# Nanobody swaps against a molybdopterin/thiamine biosynthesis adenylyltransferase

A tyrosine on one of the target's helices is the landmark of this site, with several nanobody side chains gathered around it. Beside it run a β-strand and another helix, which carries an aspartate. The target is the molybdopterin/thiamine biosynthesis adenylyltransferase of the Rhizobium/Agrobacterium group, possibly a single domain of it. All structures and binding outcomes here are computed, not measured.

Target sequence: MLAEDEHLSEASDRNAVFLSALCAGPRDLAGFQDTDFVIVGCGGLGSQIAVQLAALGAHNFFLVDGDRIDESNLNRLTWATRQDVGQLKTDRLASYLSSRFSATVLTLPEFATGSEAVRLIMAYARNPFLVLAGDNASLARQFLTAYHAFSAAFPPYLHVGYVGAHCIAGPLVARPDDACPFCNSAAEVANDSGFVAPSALANNALIAGFAVSQIAMERLTRRSILCGHRWLFDLRTGRAGLRSISKHPECKVCHP

Starting nanobody (VHH): QVQLVESGGGLVQPGGSLRLSCAASGFSFSNSEMNWYRQVPGQGLEWVTSIDTDGSTKYADSVKGRFTVSRDNPKSTVSLQMNSLKPEDTGVYYCMALEQLNYLRLHWGQGTQVTVSS

Folding the sequences together gives this model.
């Protein structure tokens, strides 16, 4: 009796205060807590979002990533150690989320195509919200094309990643009229052989914090400033910006 | 290295039978719920049947009484006996495992084609 009350009251009370302040009033948290958060891409940005969602009280995760932990990842994967190098990112992150937060976690460590992944996600996630955090633009395009084609009532999602050297959050797509990441040609960081994206915990955690706050606002109020926008933060100058994305009526990714 | 390898598919006439098999390796088969799914042309992925770790079974309404799932833990195999096949049963059949850890790990096979021609 007392252990259950202590388990639920202390951390949950702090989260409720934060969420009430964020949403300008108290909210029924079930809409957030009962969401199945599908994390596509479990690198520095996607995994930070997963960890921060879990800390904020999210219970259910579906982790999608085929990659293994590399030594170069250790500067941004707070849940991984050198002993984890060579193991699947989904395995180690799932173990961390379930052990640290008692989260319910499902993993998909292998899939051949984006269409295959979408079918499995839609079969197993009952109340999905998707976080698209992969660093491969071609795979992201393939995945979202399949996602939008799967059903007219596709579940909401948030894209996170990089535009040039800047880590970004957005757009969030919750309604048919919301612009998708590929409307009017959203650029991703181009990978060439001599360039390494500036990915570190410092920028990943900062952008993840903003993304998680906006996800919570959308789940609890059905509103987010990331609908139709990308948020950028320049670590050198301290400037933040919102960049509008116009819906393209004949977008080859999200056009019905 | 995790592997799920389906076999036993083929071409069969309506009313016929097939027996599918799935050989598993590289994970704890005895601690996994085993499932059969099918990809039907023009439709999405459809759950067909499951067999839990204790041997209890569940079936989709469309296959009850016609299909029987079984498992052999020592051989790490799951089988699907399909009787009274209909053209609607045509599709690619996938073996899928939900491995119980501190979380659930999903393993997916390559599929085997079943064609019921009518």
């Amino acid at each position: 009796m007392l252990a259950e009350d202590e388990h639920l009251s202390e951390a949950s009370d702090r989260n409720a205060v934060f969420l009430s302040a964020l949403c300008a009033g108290p909210r029924d948290l079930a809409g957030f807590q009962d969401t199945d958060f599908v994390i596509v891409g479990c690198g520095g940005l996607g995994s930070q979002i997963a960890v921060q969602l879990a800390a904020l009280g999210a219970h259910n995760f579906f982790l999608v990533d085929g990659d293994r932990i590399d030594e170069s990842n250790l500067n941004r994967l707070t849940w991984a150690t050198r002993q984890d190098v060579g193991q699947l990112k989904t395995d180690r992150l799932a173990s961390y989320l379930s052990s640290r937060f008692s989260a319910t976690v499902l993993t998909l460590p292998e899939f051949a195509t984006g269409s295959e992944a979408v079918r499995l996600i839609m079969a197993y996630a009952r109340n999905p919200f998707l976080v698209l955090a992969g660093d491969n633009a071609s795979l992201a395009r393939q995945f979202l094309t399949a996602y939008h084609a799967f059903s007219a009532a596709f579940p909401p999602y948030l894209h996170v990643g990089y535009v040039g050297a800047h880590c970004i959050a957005g757009p969030l797509v919750a309604r048919p009229d919301d612009a998708c990441p590929f409307c009017n040609s959203a650029a991703e960081v181009a990978n060439d052989s001599g360039f390494v994206a500036p990915s570190a915990l410092a920028n990943n955690a900062l952008i993840a914090g903003f993304a998680v706050s906006q996800i919570a606002m959308e789940r609890l109020t059905r509103r987010s400033i990331l609908c139709g926008h990308r948020w950028l933060f320049d670590l050198r100058t301290g400037r933040a910006g919102l960049r509008s994305i116009s819906k393209h009526p004949e977008c080859k990714v999200c056009h019905p | 290295q995790v592997q799920l390898v389906e076999s036993g598919g083929g071409l069969v006439q309506p009313g016929g039978s097939l027996r599918l098999s799935c050989a598993a390796s590289g994970f704890s088969f005895s601690n996994s719920e085993m499932n059969w799914y099918r990809q039907v042309p023009g439709q999405g992925l459809e759950w067909v049947t499951s067999i839990d770790t204790d041997g209890s079974t569940k079936y989709a309404d469309s296959v009850k009484g016609r299909f029987t799932v079984s498992r052999d833990n020592p051989k790490s195999t799951v089988s699907l006996q399909m009787n009274s096949l209909k053209p609607e049963d045509t599709g690619v059949y996938y073996c899928m495992a939900l491995e119980q850890l501190n979380y659930l790990r999903l393993h997916w096979g390559q599929g085997t084609q079943v064609t019921v021609s009518s």

Numbering is sequential along each chain and follows no antibody scheme. At the start, binder Y37, M96, L98 and L106 surround that tyrosine, target Y124. In CDR3, binder L104 and L106 pair backbone to backbone with the target strand at V105 and T107, while binder Y103 and R105 both reach target D91. Each mutant is built on the reference, meaning the best design so far, and compared with it.

## 1. S30T/D52K/Q100L

S30T/D52K/Q100L vs. the reference in predicted binding: advantage to the reference. These binder positions lie in CDR1, CDR2 and CDR3 respectively, and none touches the target steadily beforehand. The mutant cannot be placed with confidence, so contacts do not explain the loss.

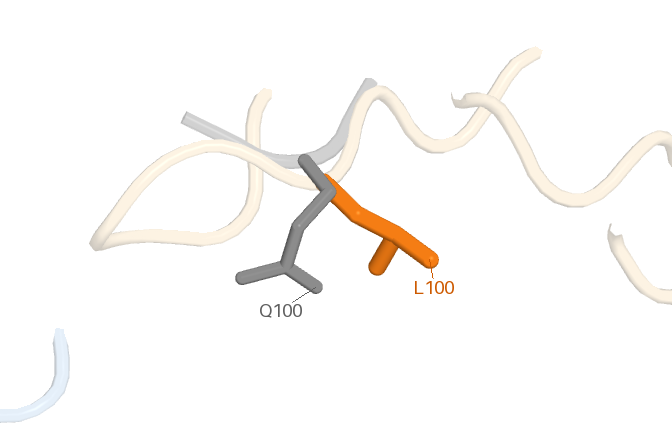
Q100L overlaid on the reference pose, with the old side chain gray and the new one orange; target residues, blue in close-ups, are too distant to be drawn. Only one of the repeated predictions is pictured each time, with dashes for its possible hydrogen bonds; the description keeps to bonds found in a majority of the models.

## 2. S30T/D52E/K58E/N102S

The effect of S30T/D52E/K58E/N102S on predicted binding is negative. Of the four binder residues, only N102 in CDR3 has a steady contact, a backbone hydrogen bond to target S98. K58E reverses a charge in CDR2. With no reliable pose for the mutant, no single swap can be blamed, and the set is dropped.

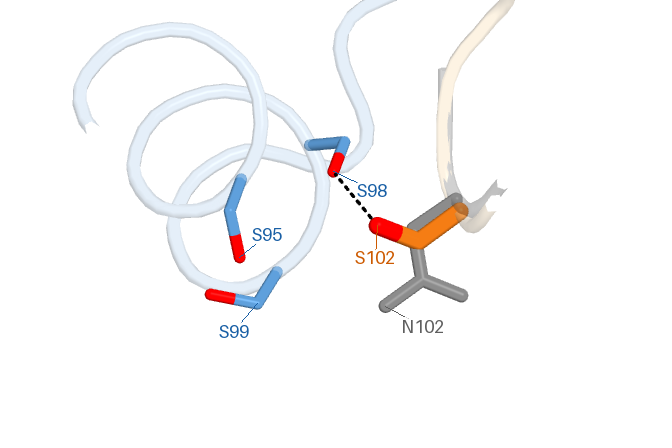
N102S with target S95, S98 and S99.

## 3. M96S/N102L/Y103R/L104G

Under evaluation is M96S/N102L/Y103R/L104G, and the result is a looser predicted binder than the reference. Binder M96 originally rests on target Y124, and the ring of binder Y103 covers target D91, A94, S95, V105 and T107. The new pose is uncertain. Losing that packing may hurt, as may a flexible glycine where the binder's backbone pairs with the target strand.

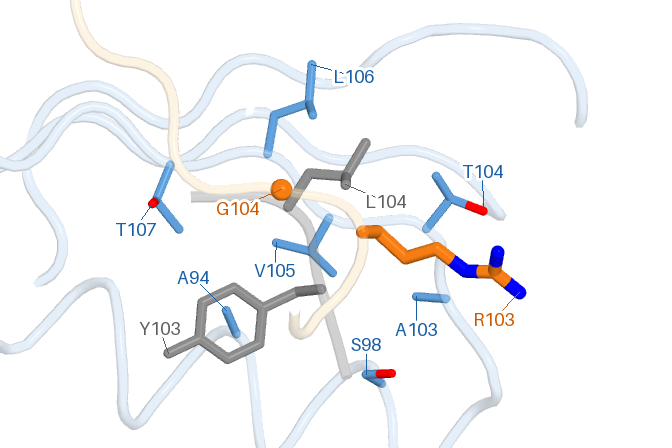
Y103R/L104G with target A94, S98, A103, T104, V105, L106 and T107.

## 4. N35V/R105K/L106Y

What N35V/R105K/L106Y produces is much weaker predicted binding. In the reference, binder N35 in CDR1 grazes target Y124, binder R105 forms a salt bridge with target D91, and binder L106 sits against target L106 and Y124. Lysine keeps the charge, whereas tyrosine may be too bulky for the leucine's place. No dependable pose is available to check this.

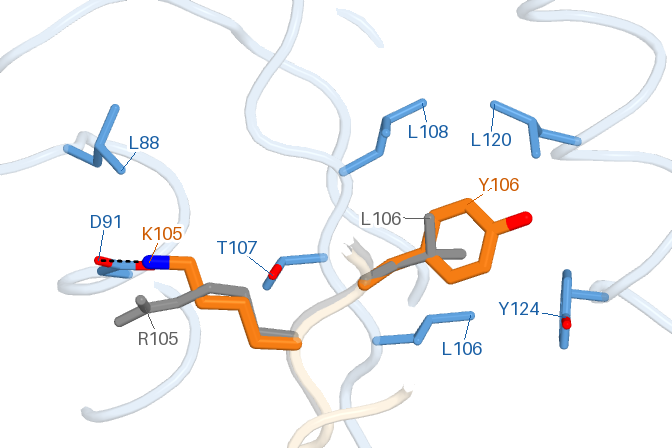
R105K/L106Y with target L88, D91, L106, T107, L108, L120 and Y124.

## 5. L104N

L104N vs. the reference in predicted binding: about a tie. Asparagine keeps the backbone hydrogen bonds to target V105 and T107, and binder L106 picks up a contact with target L108. This suggests that binder position 104 works mainly through its backbone. The starting design remains the reference.

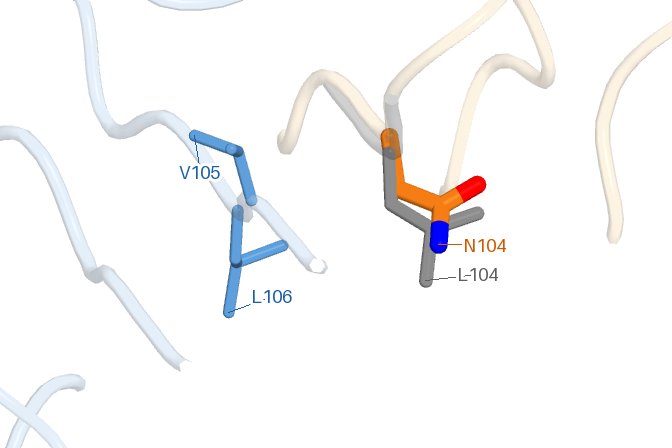
L104N with target V105 and L106.

## 6. Q100K

The effect of Q100K on computed binding is negative. The swap adds a positive charge at a CDR3 position with no lasting target contact, and the mutant has no trustworthy pose. The contacts offer no explanation, and the reference stands.

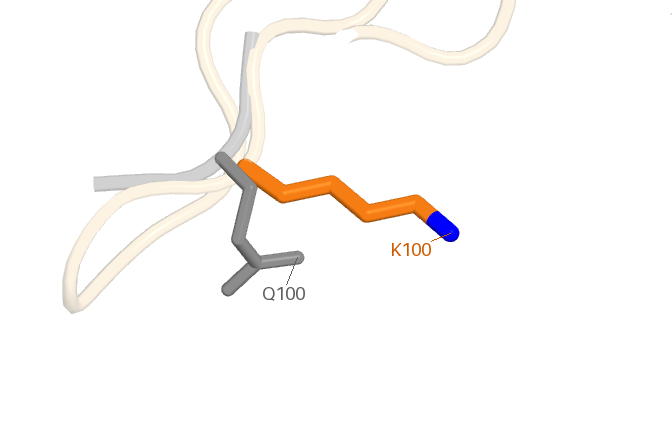
Q100K overlaid on the reference pose, with no target residue near enough to draw.

## 7. S30T/Q100K/N102G

Next comes S30T/Q100K/N102G, and the result is predicted to bind far more tightly than the reference. Binder T30 and K100 make no steady contact, and G102 only brushes target S98, giving up the hydrogen bond. The gains lie elsewhere: binder L104 now leans on target L106, and framework W108 hydrogen-bonds to target E110.

Glycine allows backbone angles that might help CDR3 settle. Since Q100K alone is unfavorable, N102G is a plausible contributor, but it is not isolated. This mutant becomes the reference.

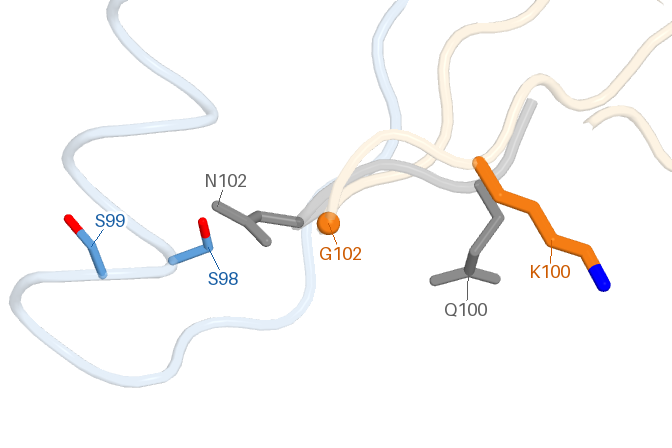
Q100K/N102G with target S98 and S99.

## 8. M96I

What M96I produces is tighter predicted binding. In the current reference, this methionine at the base of CDR3 lies against target L120, whereas isoleucine meets target Y124. A branched, less flexible hydrophobic side chain may support the tyrosine ring better. The swap is carried forward.

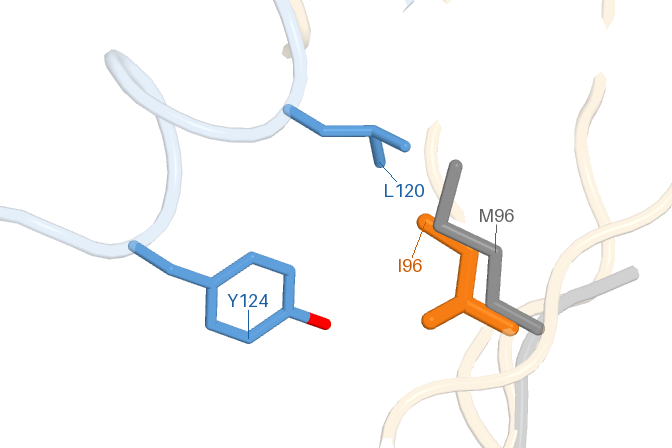
M96I with target L120 and Y124.

## 9. N35M/Y103K/R105D/L106V

N35M/Y103K/R105D/L106V vs. the reference in predicted binding: a large advantage to the reference. The swaps remove the binder's ring at 103, replace the salt-bridge partner of target D91 with a like charge, and shorten the leucine that touches target L106, L120 and Y124. Any of these could be costly, and the mutant's placement is too uncertain to say more.

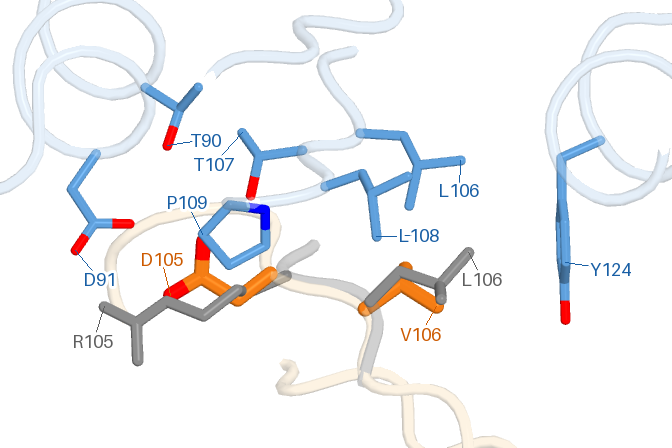
R105D/L106V overlaid on the reference pose, with target T90, D91, L106, T107, L108, P109 and Y124.

## 10. L98Y

The effect of L98Y on predicted binding is strongly negative. Like the CDR3 leucine it replaces, the tyrosine lies against target Y124, and it even adds a hydrogen bond to it. However, binder I96 loses its own contact with that residue. The larger ring probably disturbs the packing there by more than a hydrogen bond can repay.

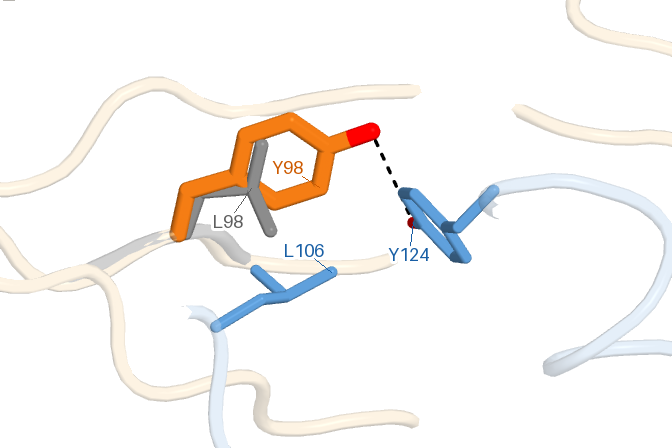
L98Y with target L106 and Y124.

## 11. Y103V

Here the swap is Y103V, and the mutant is a far looser predicted binder than the reference. Valine still touches target D91 and A94, but it no longer reaches S95, V105 or T107 and makes no hydrogen bonds to D91. Binder L104 loses its backbone bond to target V105 and binder L98 leaves target Y124, although binder L106 gains target F62. A large ring here seems to help seat the whole loop.

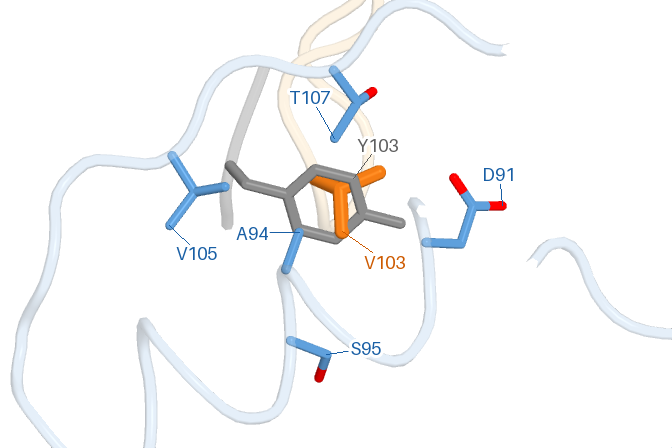
Y103V with target D91, A94, S95, V105 and T107.

## 12. R105T

What R105T produces is weaker modelled binding. Threonine keeps the contact with target P109 and hydrogen-bonds to target T107, but the salt bridge to target D91 is gone. The neutral bond appears not to make up for the charge pair, and arginine stays.

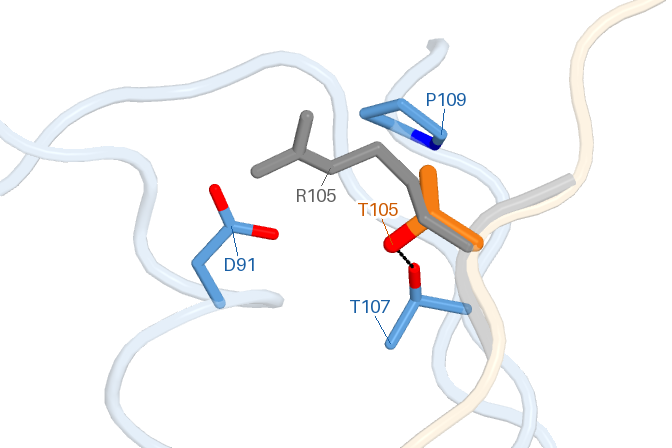
R105T with target D91, T107 and P109.

## 13. Y103L/L104S/R105M/L106W

Y103L/L104S/R105M/L106W vs. the reference in predicted binding: advantage to the reference, by a wide margin. The CDR3 stretch along the target strand is rewritten, and no convincing pose emerges. Likely costs include the missing ring at binder 103, the lost charge opposite target D91, and a bulky tryptophan where leucine fits against target L106, L120 and Y124.

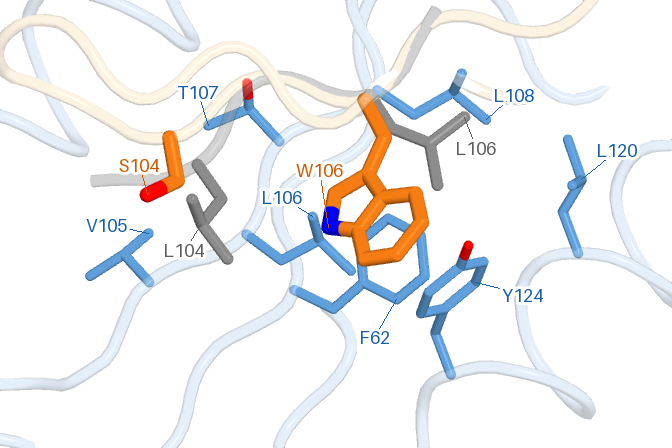
L104S/L106W overlaid on the reference pose, with target F62, V105, L106, T107, L108, L120 and Y124.

## 14. D52E/K100Q/Y103F/L104R

The effect of D52E/K100Q/Y103F/L104R on predicted binding is positive. Binder F103 loses tyrosine's hydrogen bonds to target D91 yet covers the same residues. Taken with Y103V, this suggests that the ring matters more than the hydroxyl. Binder R104 keeps the backbone pairing but no longer rests on target L106, while binder E52 and the restored Q100 have no steady contact. The contacts do not reveal which swap brings the gain, and all four enter the new reference.

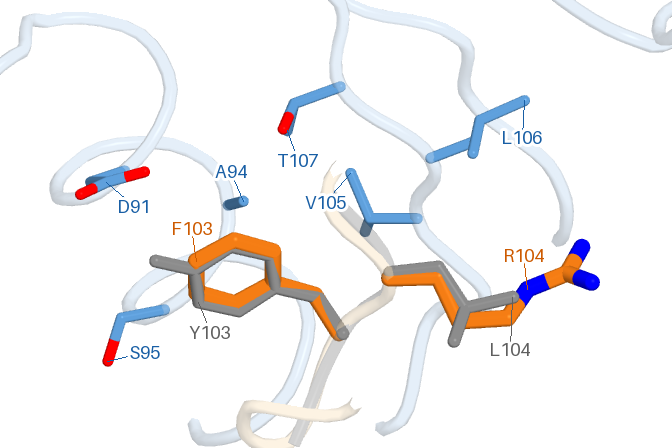
Y103F/L104R with target D91, A94, S95, V105, L106 and T107.

## 15. G102M/F103N/L106G

With G102M/F103N/L106G under evaluation, the result is expected to bind far more loosely than the reference. Binder F103 and L106, which pack on either side of the target strand, both lose their hydrophobic bulk, and position 102 loses glycine's freedom. The mutant cannot be positioned reliably, so lost packing is only a likely cause.

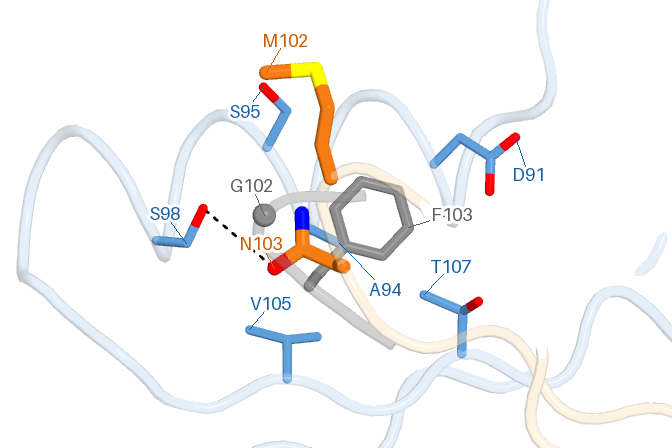
G102M/F103N with target D91, A94, S95, S98, V105 and T107.

## 16. G102Q/F103N/R105V

What G102Q/F103N/R105V produces is much weaker predicted binding. Binder N103 hydrogen-bonds to target D91 and S95 but keeps only A94 of the ring's packing partners. Binder V105 touches target P109 with no salt bridge to D91, and binder Q102 has no steady contact.

Elsewhere, the backbone bond to target V105 breaks, binder L98 leaves target Y124, and binder L106 leaves target L120. New contacts, including a hydrogen bond from binder Q39 to target R119, apparently do not compensate.

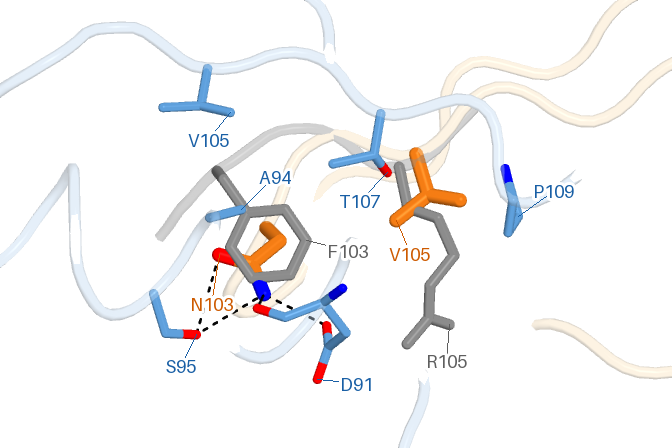
F103N/R105V with target D91, A94, S95, V105, T107 and P109.

## 17. L106D

L106D vs. the reference in predicted binding: a large advantage to the reference. The binder's leucine nestles among target L106, L120 and Y124. The mutant's pose is unresolved, but aspartate would bring a charge into this largely nonpolar patch, where shedding its water is probably expensive.

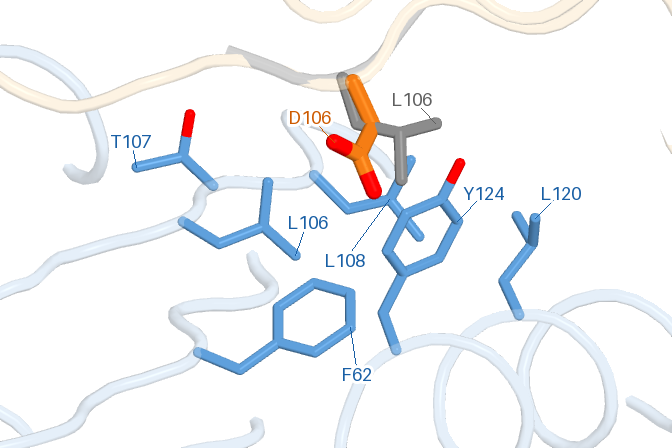
L106D overlaid on the reference pose, with target F62, L106, T107, L108, L120 and Y124.

## The resulting design

The best design is mutant 14, which differs from the start by S30T/D52E/M96I/N102G/Y103F/L104R. It is predicted to bind far better than the starting nanobody, and its interface is modelled with confidence.

Final sequence: QVQLVESGGGLVQPGGSLRLSCAASGFSFTNSEMNWYRQVPGQGLEWVTSIETDGSTKYADSVKGRFTVSRDNPKSTVSLQMNSLKPEDTGVYYCIALEQLGFRRLHWGQGTQVTVSS

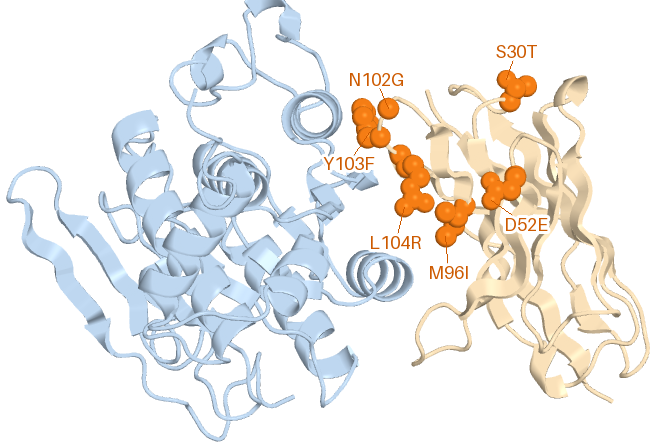
The whole final complex, with the target pale blue, the binder pale orange and the side chains that differ from the start as orange spheres.

## What this target wants from a binder

The predictions favor a CDR3 that pairs with the target strand at V105 and T107 through the backbone of binder positions 104 and 106. The side chain at 104 seems tolerant, accepting leucine, asparagine or arginine. Its neighbors are more demanding: binder 103 does best as an aromatic ring, 105 as an arginine opposite target D91, and 106 as a leucine against target L106, L120 and Y124. Glycine at binder 102 accompanies the largest gain, though its own share is unknown.

Around target Y124, the predictions favor medium-sized aliphatic side chains, binder I96 and L98, beside framework Y37. Framework Q39, L45 and W108 cover the same target helix from E116 to A123, but no framework contact is tested by a swap.

The predictions argue against a small side chain at binder 103, an acid at 106, a tyrosine at 98 and loss of the positive charge at 105. Mutants that gain hydrogen bonds while giving up the ring's packing, the fit around target Y124 or the salt bridge are all predicted to bind more weakly.